Designing a helical minibinder for a bacterial ferritin-like protein

The site on this target, a bacterial ferritin-like domain-containing protein, is a mostly helical surface where a few greasy side chains lie among charged and polar ones. A binder must cover the nonpolar patches without taking water away from polar groups and leaving them unpartnered.

Target sequence: MKNLDDLLEHEIKDLYSAENQLLKALPKMAKEANDERLIKAFEDHLKQTENHVERLKQVCELLDIKPGGQKCKAMEGLVEEGEGMIDENATPETKDAGLIASAQRVEHYEISGYGTAAHFAERLGHTEAAKLLNETLKEEQAADTKLNELAKRSINKKAE

Starting binder, 77 residues: SEEEEEEMERIREEVERLTEEADELLEKNPGYFYHFAILFHMADGVMDAIEDGNLELARLYFEAFKEELEEIKRLIS

The two are predicted to dock like this:
Amino acid sequence: MKNLDDLLEHEIKDLYSAENQLLKALPKMAKEANDERLIKAFEDHLKQTENHVERLKQVCELLDIKPGGQKCKAMEGLVEEGEGMIDENATPETKDAGLIASAQRVEHYEISGYGTAAHFAERLGHTEAAKLLNETLKEEQAADTKLNELAKRSINKKAE
Amino acid sequence: SEEEEEEMERIREEVERLTEEADELLEKNPGYFYHFAILFHMADGVMDAIEDGNLELARLYFEAFKEELEEIKRLIS
């Protein structure tokens, strides 16, 4: 078995766990958010995350990988931090800022994870798997850009 | 084994040292942010594998990490 094939499989299983954990977290974040633009961003990202899980299943089929059986510890920690923000006593604006920050950390993890998986897939010559992984990577980068825009608005509102 | 524990500790120390070097390179070359994000993800893979006692996986991530760092250095030069 090739060294890089083992690393790619490990990354794919990690991402599958991470995306499934995020599927459970995003509805709670949308429910707790106060700003309408933030609520919509979480709801849109939930739909994207559903597609990301299905796309990962396609990658697994191409590579003959069973998607489950591994838990992403990094995402577990990030979700727990976000849940702690929901429970804190804060103004609506402060709560939304915390939710944005939590969501950004999630997006940054996913960007590095999909980037790494795509990198391994490209080096292995798994062209179709790499294409699918890069599609999700682009979507995660766009989500991060949106969260940055929302963060700027939150910061400006506090300064007023 | 004691030999495996010693190897994992050597790997940990080297990843930490190389990651410090990589942080300095990133500060000087911020346009390469995504290359460094991939590199740091590989470093986390090494550390997670060591925490799990999985020396085989730690070795695999460590080799990938070193190869990626050398590629980043070539791109920057």

All structures and outcomes here are in silico predictions, and no binding has been measured. Every substitution is in the binder, and each trial is compared with the parent sequence, the best design so far.

The starting binder makes contact through its second and third helices. On the second, Ile38, His41 and Met42 gather around target Thr116, and Asp52 pairs with target Lys73. On the third, Leu57, Leu60 and Tyr61 cover the stretch from target Asn3 to Glu11, while Ala64, Glu67 and Glu68 meet target Phe120, Arg123 and His119, respectively.

Trial 1 changes His41 to Gln and Met42 to Phe, and is expected to reduce affinity greatly. In the parent sequence, His41 hydrogen-bonds to target Glu11 and Ser112, and Met42 lies against target Thr116 and Phe120. The variant cannot be placed reliably on the target. Gln may lack the ring's bonding geometry, or Phe may be too bulky.

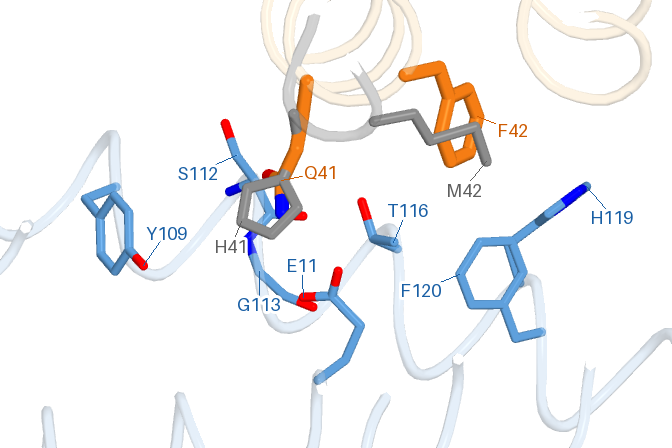
His41 to Gln and Met42 to Phe near target Glu11, Ser112, Thr116 and Phe120, with old side chains gray, new ones orange and target residues blue. Here and below, any dashes link polar atoms that lie close in one sampled model; some don't hold up in repeat predictions, and the text doesn't count them.

Trial 2, Asp52 to Glu with Leu60 to Ala, is expected to leave affinity about the same. Glu52 only grazes target Lys73, losing the salt bridge, while Ala60 still touches target Asn3 and Leu7. Neither that bridge nor a large side chain at 60 seems essential. The parent sequence stands.

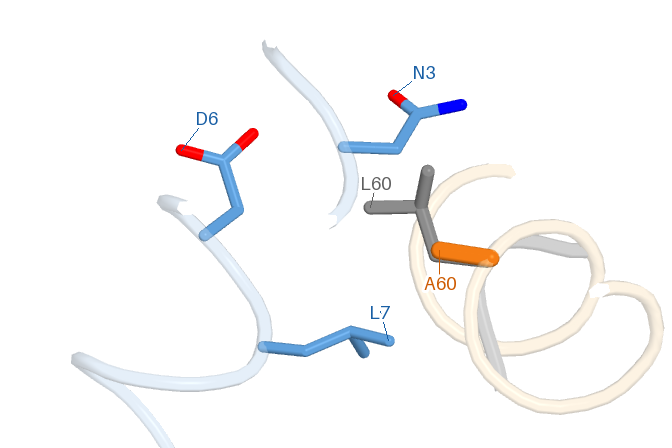
Leu60 to Ala beside target Asn3, Asp6 and Leu7.

In trial 3, Leu60 to Tyr and Glu68 to Ile are expected to hurt. Tyr60 keeps the leucine's partners, but Ile68 can only rest against target His119, where Glu made a hydrogen bond. Binder Leu57 also loses target His10, while binder Phe33 and Tyr34 gain contacts elsewhere. The binder may have shifted, and added contacts need not mean a better fit.

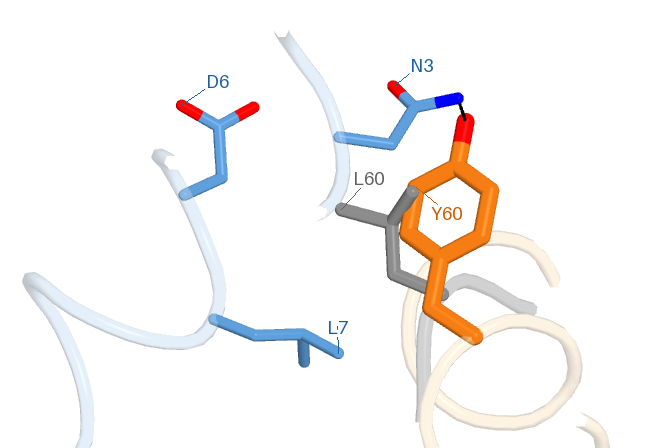
Leu60 to Tyr beside target Asn3, Asp6 and Leu7.

Trial 4 pairs Ile38 to Phe with Glu68 to Gln and is expected to reduce affinity. Ile38 covers target Gly115 and Thr116, whereas Phe trades Thr116 for Ser112. Gln68 scarcely reaches target His119. A glycine exposes the helix backbone, which compact Ile may fit better than a ring does, but the lost hydrogen bond at 68 could equally be responsible.

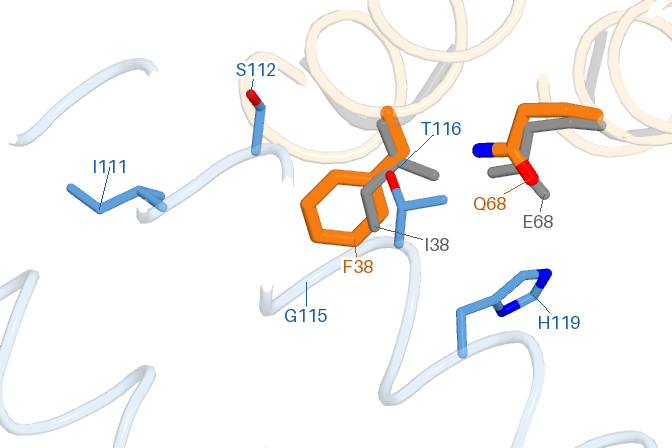
Ile38 to Phe and Glu68 to Gln near target Ser112, Gly115, Thr116 and His119.

Trial 5 changes Met42 to Ile and Gly45 to Gln, and is expected to enhance affinity. Ile42 keeps the contacts with target Thr116 and Phe120. Gly45 had no steady partner, but Gln lies against target Glu11 and hydrogen-bonds to it. An amide can donate to a carboxylate, and replacing glycine generally steadies a helix, though the less flexible Ile may also contribute. Both substitutions enter the parent sequence.

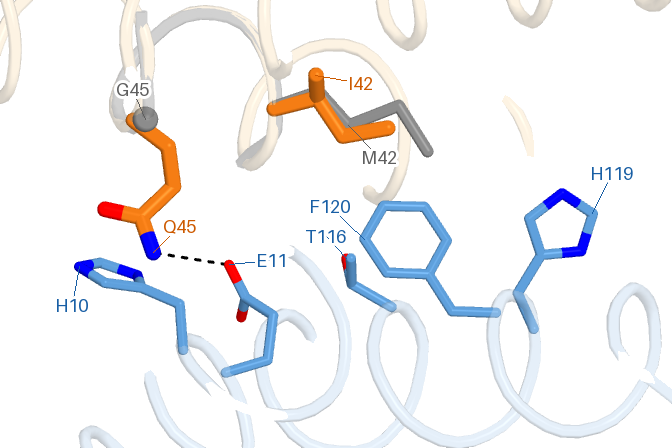
Met42 to Ile and Gly45 to Gln near target Glu11, Thr116 and Phe120.

Trial 6 combines Gln45 to Phe, Ala64 to Asp and Glu68 to Gln, which together are expected to hurt badly. No dependable bound structure emerges. Phe cannot reproduce the hydrogen bond to target Glu11, Asp would put charge near the nonpolar target Leu7 and Phe120, and Gln gives up the charge that now pairs Glu68 with target Arg123. Any of these could be costly.

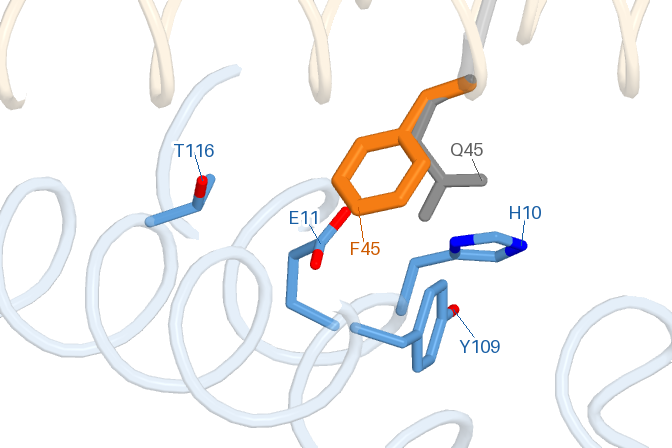
Gln45 to Phe near target His10 and Glu11, with the variant laid onto the earlier design's pose.

With Ile42 to Tyr, Leu57 to Val and Leu60 to Met, trial 7 is expected to reduce affinity sharply. The binder's position becomes uncertain, so only the old contacts guide us. Like Phe before it, Tyr at 42 might crowd target Thr116 and Phe120, and the shorter Val57 might fall short of target His10.

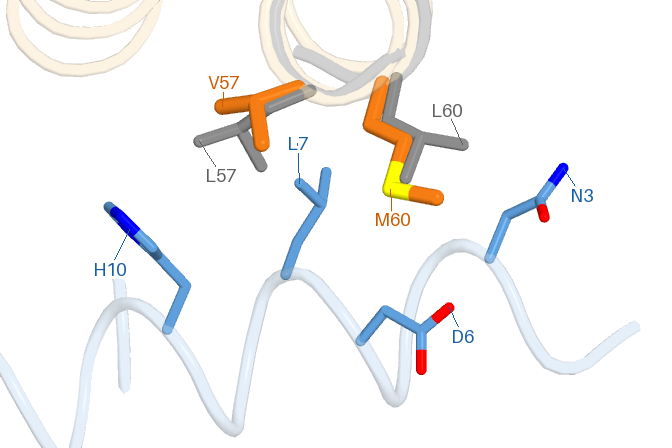
Leu60 to Met and Leu57 to Val near target Asn3, Asp6, Leu7 and His10, with the variant laid onto the earlier design's pose.

Trial 8 makes Asp23 to Glu, Tyr34 to Leu and Leu60 to Met, and is expected to help. Flexible Met60 keeps target Asn3 and Leu7 and also reaches Asp6. Tyr34 rested on target Leu137, whereas Leu lightly brushes that residue, Ile111 and Gln141. Position 23 stays clear of the target. The credit cannot be divided, but Met60 now looks an unlikely culprit in trial 7. All three substitutions join the parent sequence.

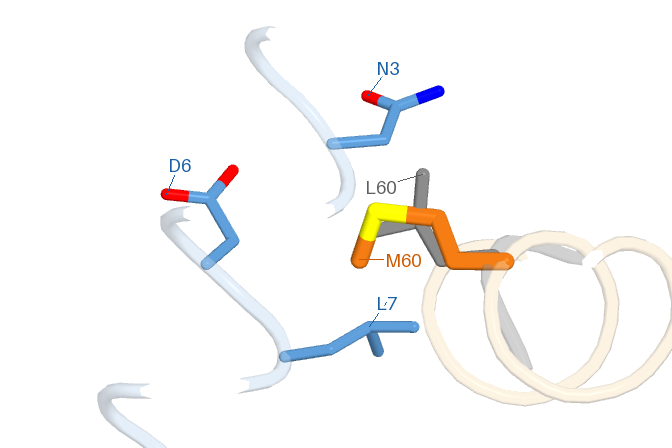
Leu60 to Met beside target Asn3, Asp6 and Leu7.

In trial 9, Leu34 to Ala and Asp52 to Glu are expected to reduce affinity. This time Glu52 preserves the salt bridge to target Lys73, while Ala34 loses the leucine's light contacts. Since Glu52 was tolerated in trial 2, suspicion falls on the shortened side chain at 34.

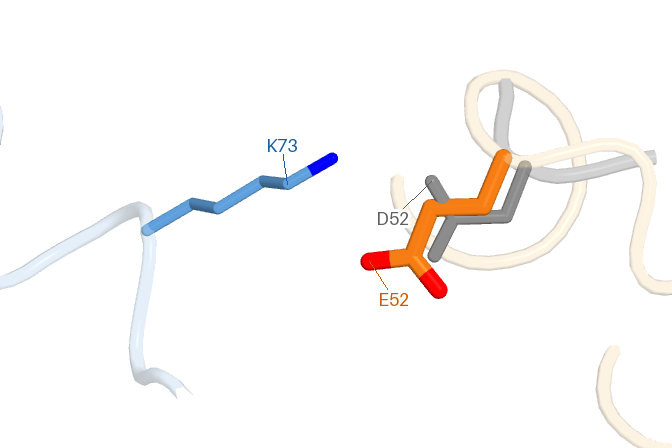
Asp52 to Glu beside target Lys73.

Trial 10, Ile42 to Val with Met60 to Arg, is expected to hurt. Val, one carbon smaller, makes only faint contact with target Thr116 and Phe120. Arg60 keeps the methionine's partners and adds a salt bridge to target Asp6. Surface salt bridges compete with water and often yield little, so this one may not repay the looser packing.

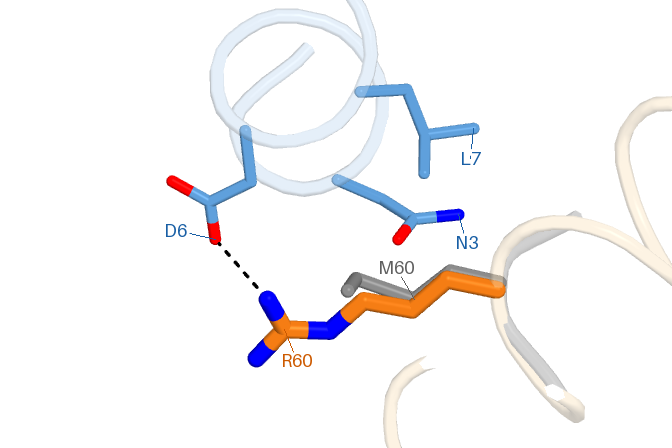
Met60 to Arg beside target Asn3, Asp6 and Leu7.

His41 to Asn and Leu57 to Gln, in trial 11, are expected to reduce affinity greatly. His41 bonds to target Glu11 and Ser112 while fitting against Tyr109, Gly113 and Thr116. Asn offers just a hydrogen bond to Thr116, and Gln57 hardly meets target His10. Binder Ile42 and Tyr61 also lose packing against target Thr116 and Glu11, respectively, suggesting that the histidine helps seat its neighbours.

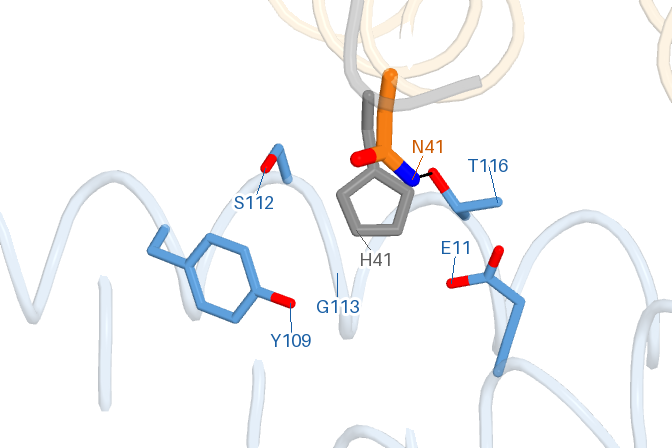
His41 to Asn among target Glu11, Tyr109, Ser112, Gly113 and Thr116.

Trial 12 introduces Arg17 to Gly, Phe33 to Trp and Glu67 to Val, with little change in affinity expected. Position 17 has no steady target contact. Trp33 gains a contact with target Ile111, while Val67 gives up the salt bridge to target Arg123. The effects may cancel, or both may be small. The parent sequence is retained.

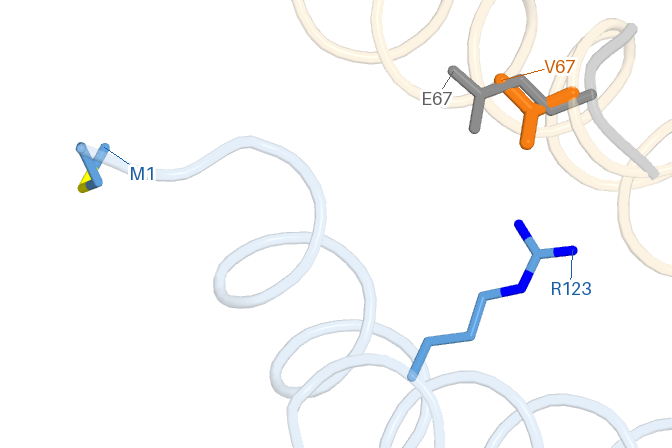
Glu67 to Val near target Met1 and Arg123.

Trial 13, Ile38 to Arg with Leu57 to Ala, is expected to hurt severely. The model finds no convincing placement. Ile38 now covers target Gly115, Thr116 and His119, a snug spot that probably suits a long, charged side chain poorly. Ala57 would also withdraw most of the surface that meets target His10.

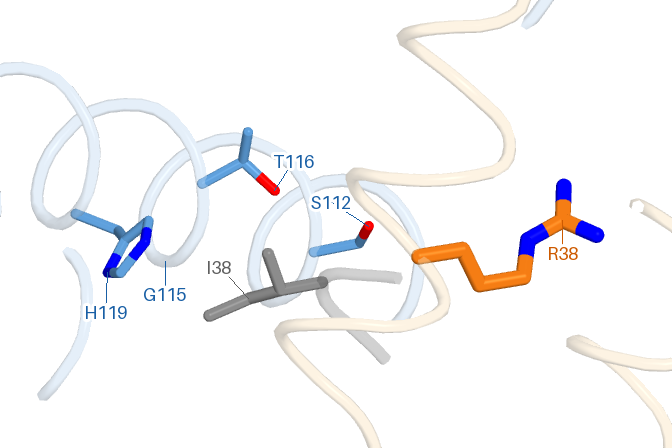
Ile38 to Arg near target Ser112, Gly115, Thr116 and His119.

In trial 14, Ile42 to Thr, Tyr61 to Ile and Glu67 to Trp are expected to reduce affinity drastically. The bound arrangement is again unresolved. Tyr61 lies across target Leu7, His10 and Glu11 and hydrogen-bonds to the latter two, a double role Ile cannot fill. However, Thr42 also brings a hydroxyl toward target Phe120 and Trp67 adds bulk, so the blame is not isolated.

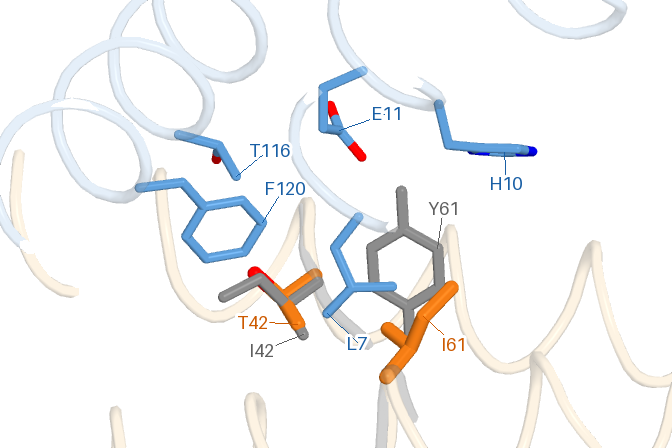
Tyr61 to Ile and Ile42 to Thr near target Leu7, His10, Glu11, Thr116 and Phe120, with the variant laid onto the earlier design's pose.

Trial 15 changes Ala37 to Ser, His41 to Asn and Glu68 to Asn, and is expected to hurt greatly. Ser37 skims target Ser112 as Ala did, and Asn68 keeps the hydrogen bond to target His119, though not the packing. Asn41 touches target Ser112 and bonds to Thr116, but again misses Glu11. With Leu57 intact this time, the case against replacing His41 grows stronger.

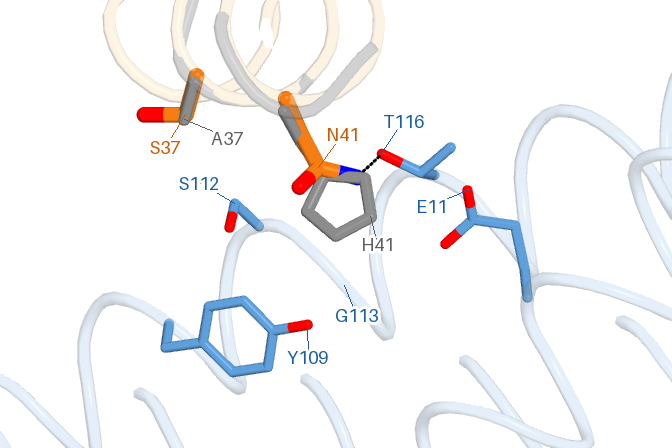
His41 to Asn and Ala37 to Ser near target Glu11, Tyr109, Ser112 and Thr116.

Trial 16, Met8 to Arg with Glu67 to Val, is expected to make little difference. Position 8 is off the interface, and Val67 again loses the bridge to target Arg123. With no Trp33 to compensate, that bridge looks dispensable.

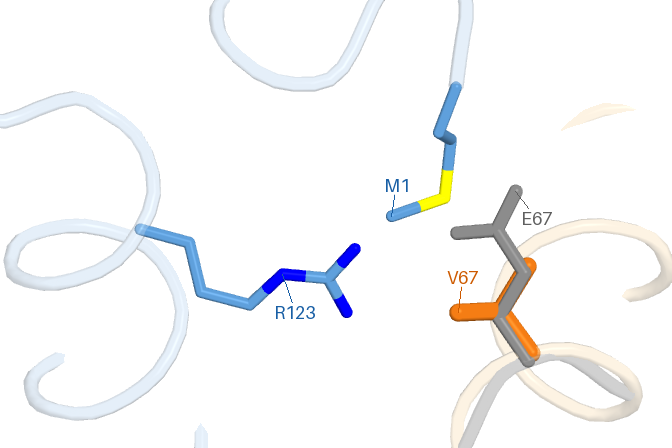
Glu67 to Val near target Met1 and Arg123.

For trial 17, Gly31 to Glu, Glu67 to Val and Arg74 to Ala, the expected affinity is essentially unchanged. Neither the loop position 31 nor position 74 holds a target contact, before or after. Val67 only grazes target Arg123, again without evident cost.

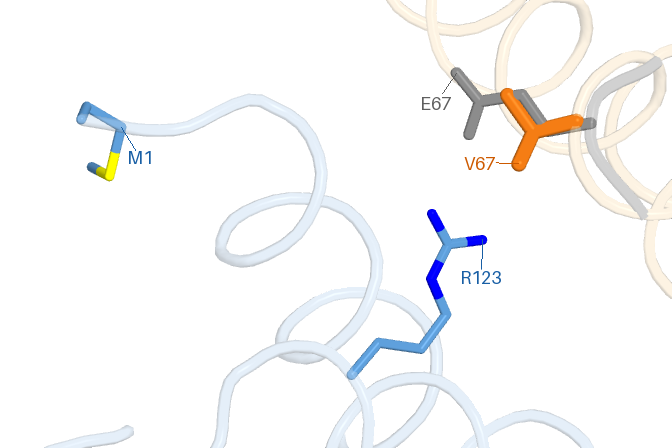
Glu67 to Val with target Met1 and Arg123 drawn.

Trial 18 combines Leu55 to Val, Glu67 to Val and Ile76 to Val, and is expected neither to help nor to hurt. Positions 55 and 76 lack target partners. Val67 now rests on target Met1, apparently an even exchange for the salt bridge. None of these neutral variants replaces the parent sequence.

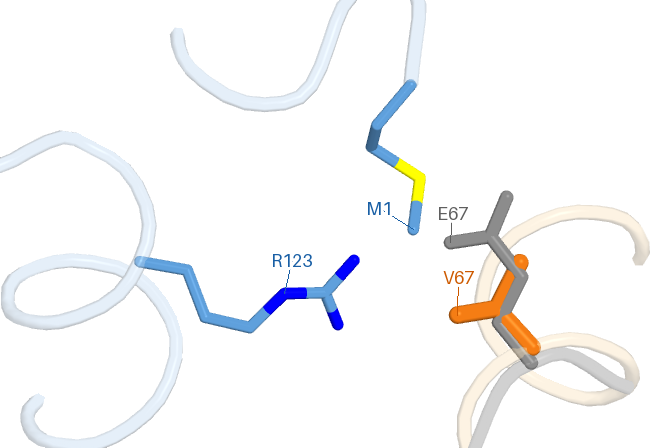
Glu67 to Val beside target Met1 and Arg123.

Trial 19, Leu34 to Tyr with Asp52 to Lys, is expected to reduce affinity. The restored Tyr34 lies more firmly than Leu against target Leu137 and also meets Gly115. Lys52 replaces a salt bridge with a positive charge near target Lys71 and Lys73. Repulsion is a plausible cause, although Tyr34 may share the blame.

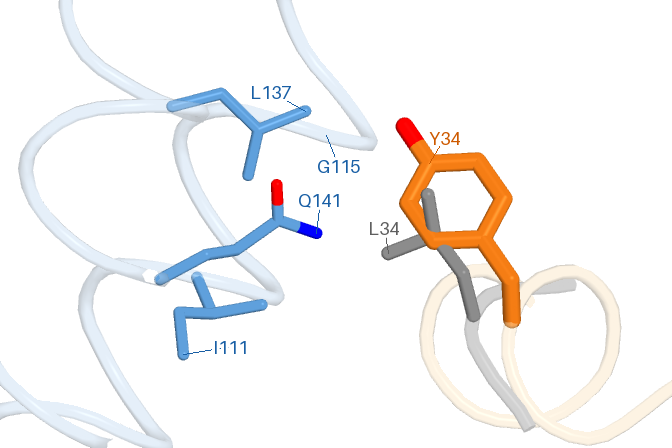
Leu34 to Tyr near target Ile111, Gly115, Leu137 and Gln141.

The best design is the parent sequence from trial 8, carrying Asp23 to Glu, Tyr34 to Leu, Met42 to Ile, Gly45 to Gln and Leu60 to Met. Its interface is confidently modelled, and it is expected to bind much better than the starting design.

Final sequence: SEEEEEEMERIREEVERLTEEAEELLEKNPGYFLHFAILFHIADQVMDAIEDGNLELARMYFEAFKEELEEIKRLIS

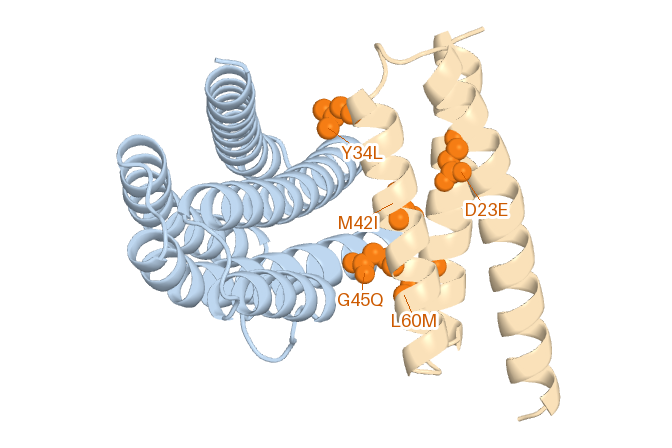
The final complex, with the target pale blue, the binder pale orange and side chains that differ from the start as orange spheres.

For this target, the predictions favor a binder that surrounds target Glu11 with hydrogen-bonding partners: His41, Gln45 and Tyr61, whose two rings also supply packing. Beside them, they favor medium-sized nonpolar side chains, with Ile38 over target Gly115 and Thr116, Ile42 against target Thr116 and Phe120, and Leu57 on target His10. Met60 suits the patch around target Leu7, Leu34 is a reasonable choice near target Leu137, and Glu68 provides a bond to target His119. Among the salt bridges, an acid at 52 is the safer choice beside the target's lysines, while position 67 tolerates the loss of its charge.

The predictions argue against replacing His41 or Tyr61, putting rings at 38 or 42, shortening 34, 42 or 57, and placing charge at 38 or 64 or a positive charge at 52. Because substitutions always came in groups, these preferences remain inferences, firmest where several trials agree, as at positions 41 and 67.